# Designing a minibinder against versican core protein

A phenylalanine on a target helix, next to a strand whose backbone is open for pairing, marks the site studied here. The target is versican core protein from Spirurina, possibly a single domain of it, and the binder is a 63-residue miniprotein. All structures and binding effects described here come from computation, not from experiment.

Target sequence: MVAVEWAIRENKDAGTAQQGGAHNYYDGAFLCAKLGATPASILNADEQYFVNTLVLASGGKAYWIGMRKVGNSYIWTDGSPVTYMNWRPTQPDGCCPPDVTCVLVNYHDAIGQWEDAGCVTIWRSPLYTVCKKPL

Starting binder: MYEINAILKAGDKEFRLRFRTNVPRSDLSLAAKVAIKGIVRVVKEHGKKPDEIIIRIEEVEEQ

Predicted structure:
């Protein structure tokens, strides 16, 4: 891979917010698509550190990544092999139905640990999305 | 070497960062760490947290 493009975005302007509302996974994926990108795969610890540092520098904390649960397995929506996982202890735990097939990072901390999450759940915290595009 | 291009957006304001680093071609992780340092410095200098950061890191020909 000779080039990579990344985008870190607050999901505030996705057009799905209600009265101080939060933005779901699909809002983030839509923003990535506008850049020709997808929600990011995280393939190793160095990449996790890079992404996490950028989100924190943006004033963000919790963010969506491109991992999805399909059946009993997790995949990257960009088609990358799953070579790295950084689940917070006790995660994934299937909380909280329905549709717990998305992955958030930093919901409880700021060190880049993952939790499974409802894709369309209304989240009250400011959420970001990390986008990745191989060039 | 790598060329790093970044755009940081804070509302209607836009800040751009462009430079090259002489990191070995096979070491994108190191190029990314250099990019992080540059971006963090720009954020501190302008005192505003961006709501969007776009970064391109690409290998370019050495002279």
């Amino acid at each position: 891979m000779v080039a990579v493009e990344w985008a870190i975005r607050e999901n505030k302007d996705a057009g799905t917010a209600q009265q101080g509302g939060a933005h779901n996974y699909y809002d983030g994926a839509f923003l990535c698509a506008k850049l020709g990108a997808t929600p990011a795969s995280i393939l190793n610890a160095d990449e996790q550190y890079f992404v996490n540092t950028l989100v924190l520098a943006s004033g963000g904390k919790a963010y969506w990544i491109g991992m999805r649960k399909v059946g009993n397995s997790y995949i990257w929506t960009d088609g990358s092999p799953v070579t790295y996982m950084n689940w917070r202890p006790t995660q994934p735990d299937g909380c909280c139905p329905p549709d717990v097939t998305c992955v958030l990072v930093n919901y409880h901390d700021a060190i880049g640990q993952w939790e499974d999450a409802g894709c369309v759940t209304i989240w009250r915290s400011p959420l970001y999305t990390v986008c990745k595009k191989p060039l | 070497m790598y060329e790093i291009n970044a755009i940081l957006k804070a509302g209607d304001k836009e800040f751009r960062l462009r430079f090259r680093t002489n990191v070995p071609r096979s070491d994108l992780s190191l190029a990314a760490k250099v990019a992080i340092k540059g971006i963090v410095r720009v954020v501190k200098e302008h005192g505003k947290k961006p709501d969007e950061i776009i970064i391109r890191i690409e290998e370019v020909e050495e002279q």

At the start, the binder's third strand forms backbone hydrogen bonds with target V2, V4, W6, I8 and E10. Its helix lies against target Y49, F50, T53 and L54, while binder E52 and R56 form salt bridges with target R9 and E5. Mutations are always in the binder. Each variant is built on and compared with the reference, the best design so far.

## 1. Positions 53 and 56

With I to Y at position 53 and R to N at position 56, computed binding goes down sharply. In the reference, I53 rests against target I8, and R56 reaches target E5 and L135. The variant has no reliable docked structure. Either the bulky ring or the lost positive charge could be responsible, and the pair is dropped.

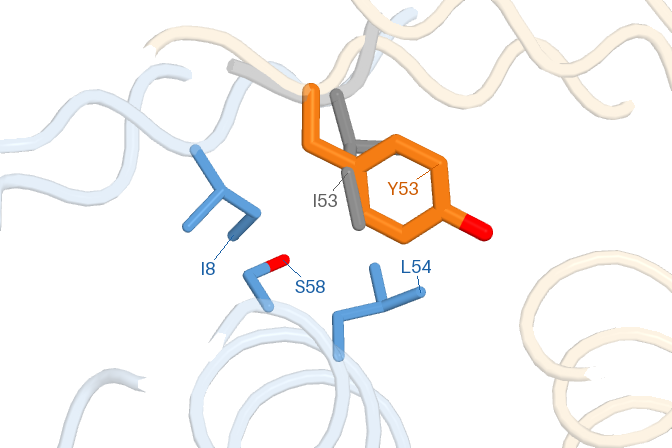
I to Y at position 53 near target I8, L54 and S58, with the old side chain gray, the new one orange and target residues blue. In every panel, a dashed line is a polar contact in that particular model; the text counts only contacts that most of the models share.

## 2. Position 55

I to V at position 55 is expected to enhance affinity. Valine keeps the backbone hydrogen bond to target W6 and the contact with F50, but no longer reaches L54. The smaller side chain still suits a strand and may fit more comfortably, though the contacts alone do not explain the gain. This variant becomes the reference.

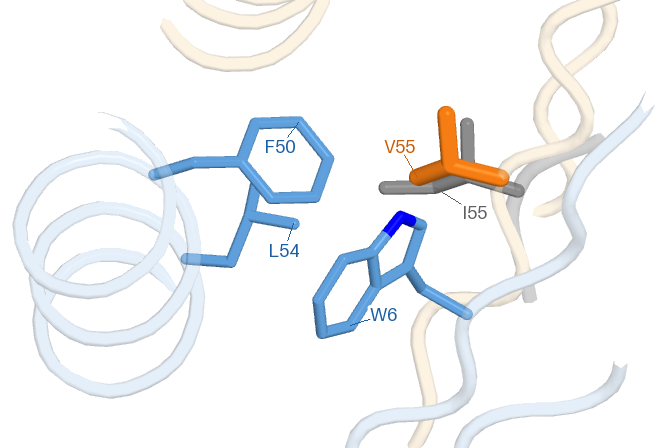
I to V at position 55, with target W6, F50 and L54.

## 3. Position 32

Predicted affinity is lower after A to V at position 32. Both side chains touch target F50, but with valine, binder I36 loses target Y49 and F50, and new contacts form near the target's N-terminus. The extra bulk probably nudges the helix out of place, so alanine stays.

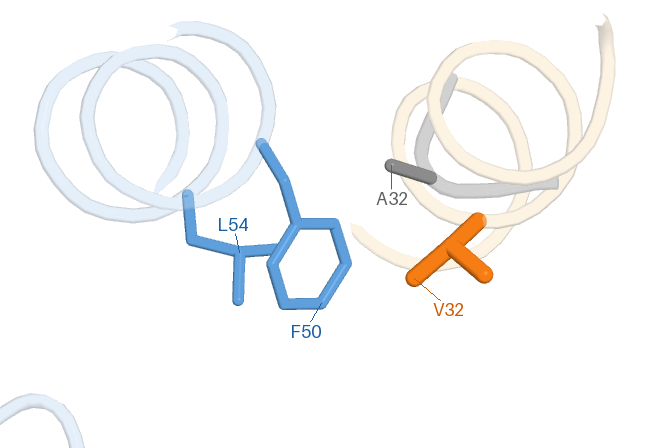
A to V at position 32, with target F50 and L54 and the old binder superimposed on the new pose.

## 4. Positions 18 and 34

Together, R to P at position 18 and V to K at position 34 are expected to hurt. Neither position has a lasting target contact before or after, so the interface offers little explanation. Proline lacks a backbone NH and may disturb the binder's second strand, but its effect is not isolated. Neither mutation is kept.

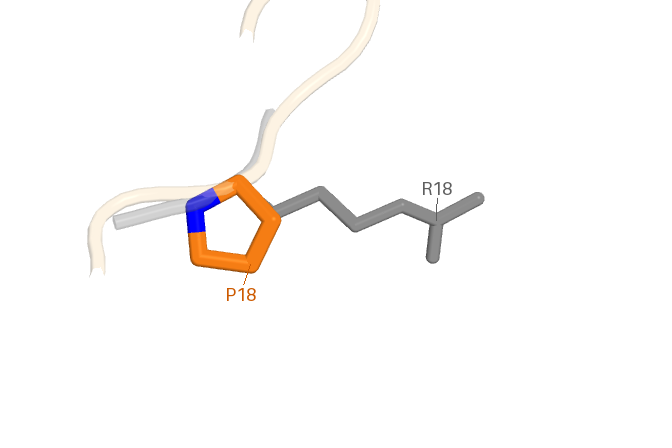
R to P at position 18, with no target residue near enough to show.

## 5. Positions 36 and 43

Combining I to E at position 36 with V to A at position 43 is expected to reduce affinity greatly. In the reference, I36 lies against target Y49, F50 and T53, whereas V43 only grazes A57. No dependable pose emerges, and the pair is discarded. A charge on that largely nonpolar patch is the likelier cause.

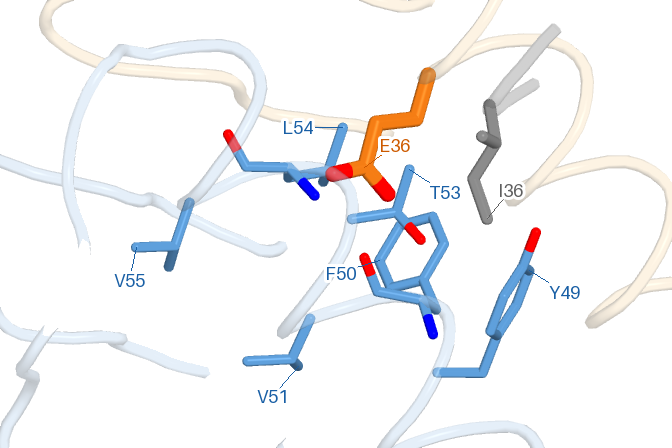
I to E at position 36, superimposed on the earlier design's pose, with target Y49, F50, V51, T53, L54 and V55.

## 6. Positions 50 and 53

Computed binding hardly moves with P to D at position 50 and I to L at position 53. Leucine preserves the backbone bond to target I8 and adds side-chain contact with I8 and L54. Aspartate trades proline's contact with target S58 for K12, but sits near the like-charged E10. Gains and losses may cancel, and the reference stands.

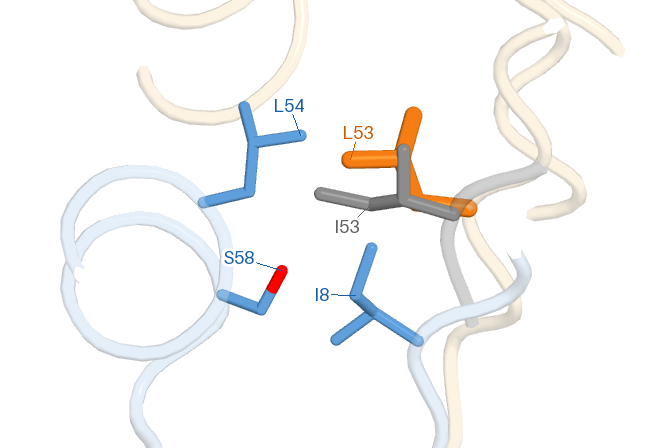
I to L at position 53, with target I8, L54 and S58.

## 7. Positions 51 and 56

D to E at position 51, paired with R to K at position 56, gives a much lower predicted affinity. In the reference, D51 bonds to the backbone of target E10 and forms a salt bridge with K12, while R56 touches L135. The variant cannot be placed with confidence and is set aside. Both charges are preserved, so length or shape may matter at either position.

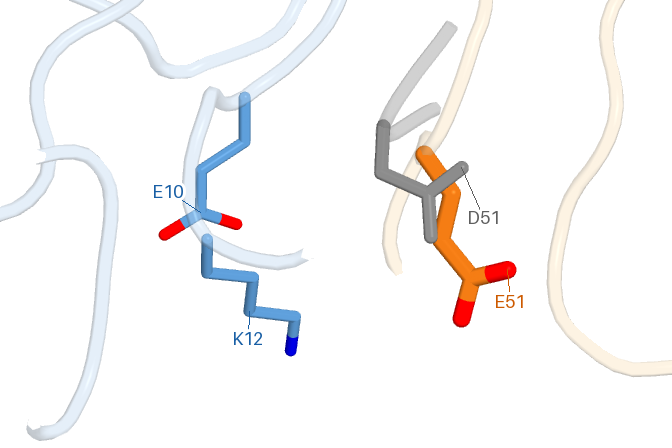
D to E at position 51, with target E10 and K12.

## 8. Position 52

E to G at position 52 is expected to hurt. Glutamate lies along target R9 and pairs with its charge, whereas glycine only brushes I8 and R9. Removing the side chain gives up that contact and probably loosens the strand as well. The mutation is not kept.

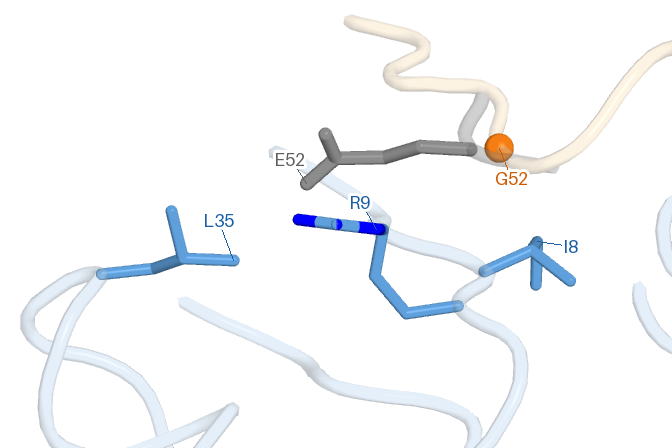
E to G at position 52, with target I8, R9 and L35.

## 9. Positions 56 and 59

Computed binding goes down steeply with R to M at position 56 and E to I at position 59. In the reference, R56 meets target L135, and E59 pairs with the backbone of V2. No credible pose remains, and the reference is unchanged. Replacing R56 again accompanies a large loss, although always with another mutation.

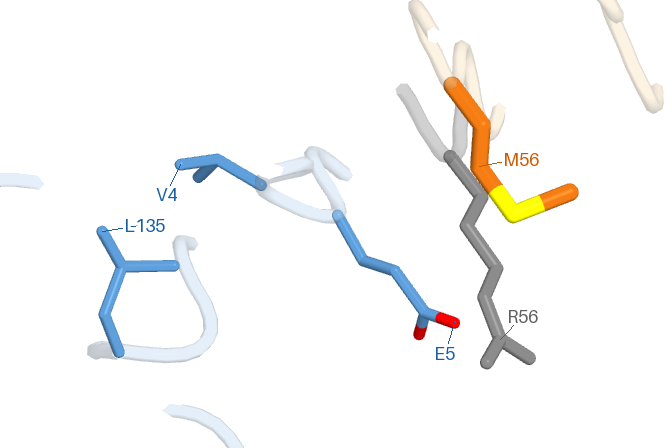
R to M at position 56, with target V4, E5 and L135.

## 10. Positions 51 and 53

Predicted affinity is about the same after D to K at position 51 and I to M at position 53. The backbone bonds to target E10 and I8 survive. Lysine gives up the salt bridge to target K12 and meets D13, while methionine reaches L54. That salt bridge seems dispensable in this combination, but neither mutation is adopted.

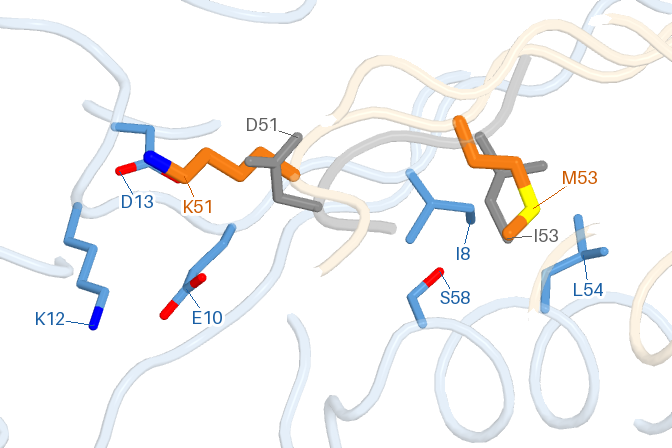
I to M at position 53 and D to K at position 51, with target I8, E10, K12, D13, L54 and S58.

## 11. Positions 5 and 43

With N to T at position 5 and V to A at position 43, computed binding goes up markedly. Position 5 makes no steady target contact, and position 43 loses its faint one with A57. The helix shifts, however: binder S29 moves from target D46 to Y49 and F50, which I36 leaves.

The benefit is probably indirect, perhaps through threonine's preference for strands or altered packing within the binder. Neither mutation can be credited alone, and both enter the reference. Since A43 is accommodated here, E36 looks more suspect in variant 5.

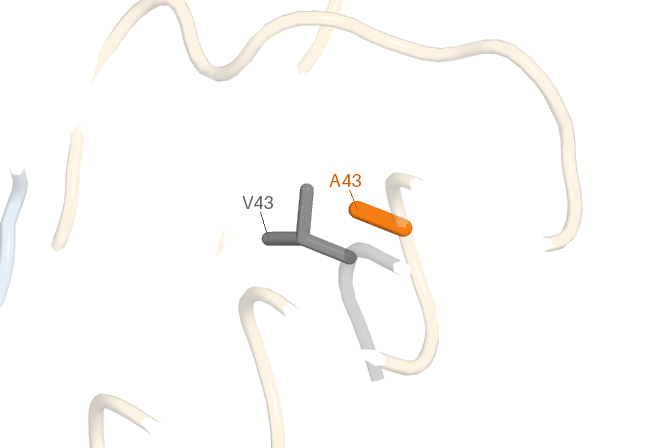
V to A at position 43, with the old binder superimposed on the new pose and no target residue near enough to show.

## 12. Position 25

R to E at position 25 is expected to reduce affinity. Arginine skims target M1 and V2, and glutamate settles against V2, which does not explain the loss. The negative charge may be unwelcome near the target's N-terminus or its acidic D46. Arginine stays.

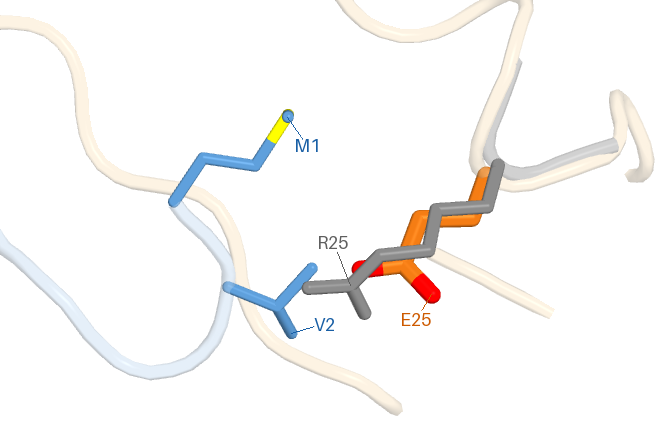
R to E at position 25, with target M1 and V2.

## 13. Position 51

Computed binding goes down with D to L at position 51. In the current reference, aspartate only grazes target R9 and E10, and leucine does little more, also brushing I8. A nonpolar side chain here probably stays exposed with little to gain, and it is not retained.

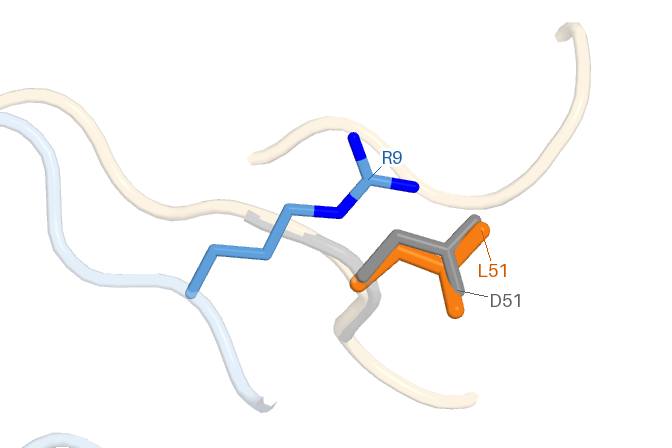
D to L at position 51, with target R9.

## 14. Position 52

E to W at position 52 is expected to help. Glutamate touches target R9 and L35 and forms a salt bridge with R9. Tryptophan sacrifices that bridge but keeps both neighbors and extends to A7, I8, L31 and C131. Its broad ring appears to cover a mostly nonpolar patch, consistent with the loss seen with glycine. This variant is the new reference.

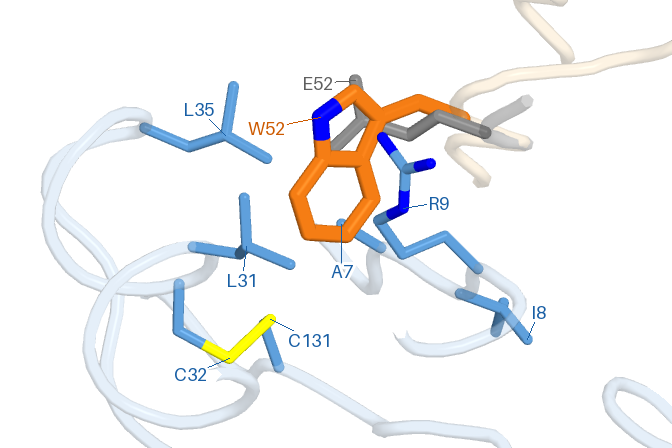
E to W at position 52, with target A7, I8, R9, L31, C32, L35 and C131.

## 15. Positions 33 and 53

Predicted affinity is far lower with K to H at position 33 and I to S at position 53. Histidine loses lysine's contact with target T53. Serine keeps the backbone bond to target I8 and replaces isoleucine's packing against S58 with a hydrogen bond. Binder S29 also leaves target Y49 and F50. Either mutation could unsettle the helix, and both are dropped.

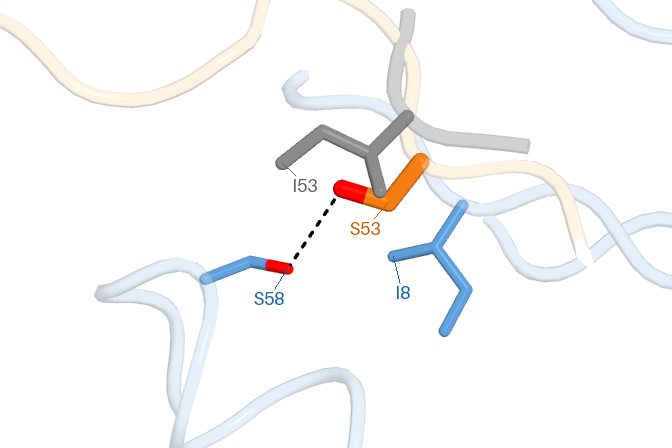
I to S at position 53, with target I8 and S58.

## 16. Position 53

On its own, I to T at position 53 is expected to hurt. Threonine retains the backbone bond and touches target I8 in place of S58, while binder S29 again loses target Y49 and F50. With the leucine, methionine, serine and tyrosine variants, this suggests a preference for a sizeable nonpolar side chain without a ring. Isoleucine stays.

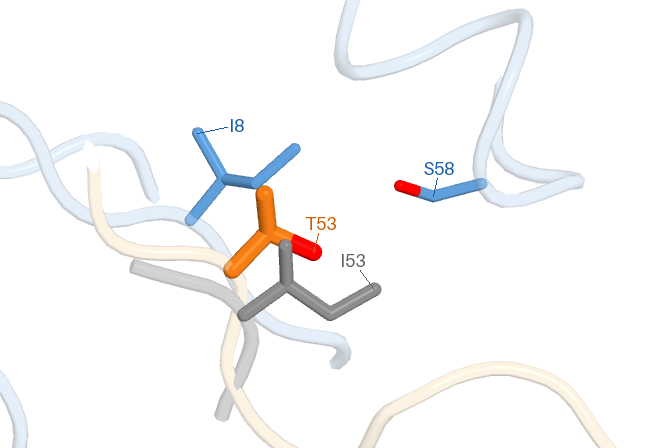
I to T at position 53, with target I8 and S58.

## 17. Positions 25 and 57

R to F at position 25 and I to V at position 57 leave computed binding essentially unchanged. Phenylalanine moves from arginine's faint contacts with target M1 and V2 to W6, D46 and F50. Valine keeps target F50, adds W6 and shifts its backbone bond from A3 to V4. Losses elsewhere, including binder S29 against target F50, may offset these contacts, and the reference is retained.

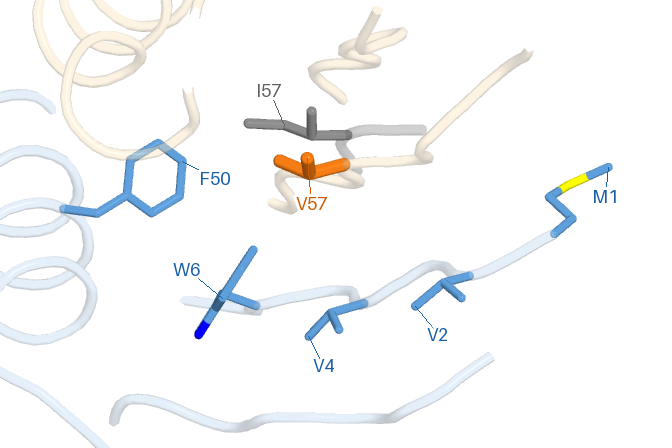
I to V at position 57, with target M1, V2, V4, W6 and F50.

## What this target wants

The best design is variant 14, with a confidently modelled interface and a predicted affinity far higher than at the start. It carries N to T at position 5, V to A at position 43, E to W at position 52 and I to V at position 55.

Final binder: MYEITAILKAGDKEFRLRFRTNVPRSDLSLAAKVAIKGIVRVAKEHGKKPDWIIVRIEEVEEQ

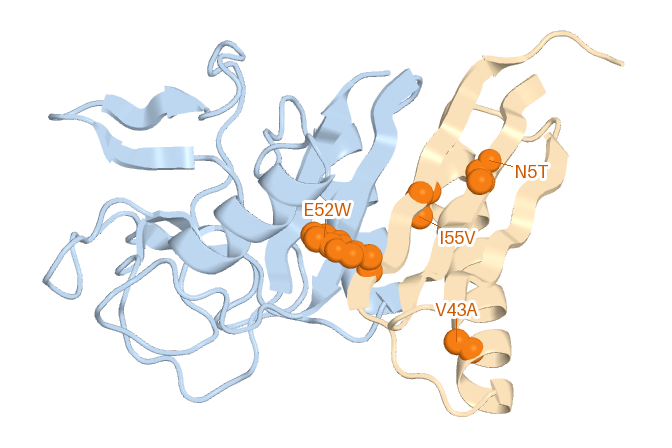
The final complex, with the target pale blue, the binder pale orange and side chains that differ from the start as orange spheres.

The predictions favor a binder strand that pairs with target A3, W6 and I8 through positions 57, 55 and 53. Along it, they favor tryptophan at 52 over target R9, L31 and L35, a sizeable aliphatic residue at 53, compact valine at 55 and a nonpolar residue at 57 against target F50. Arginine at 56, by target E5 and L135, appears worth keeping, though it is never tested alone.

On the binder helix, the models favor small A32 against target F50, with S29 nearby and nonpolar I36 against target L54 and A57. Away from the interface, T5 and A43 are favored as a pair. The predictions argue against glutamate at 25 and probably 36, extra bulk at 32, leucine at 51, glycine at 52 and small polar side chains at 53.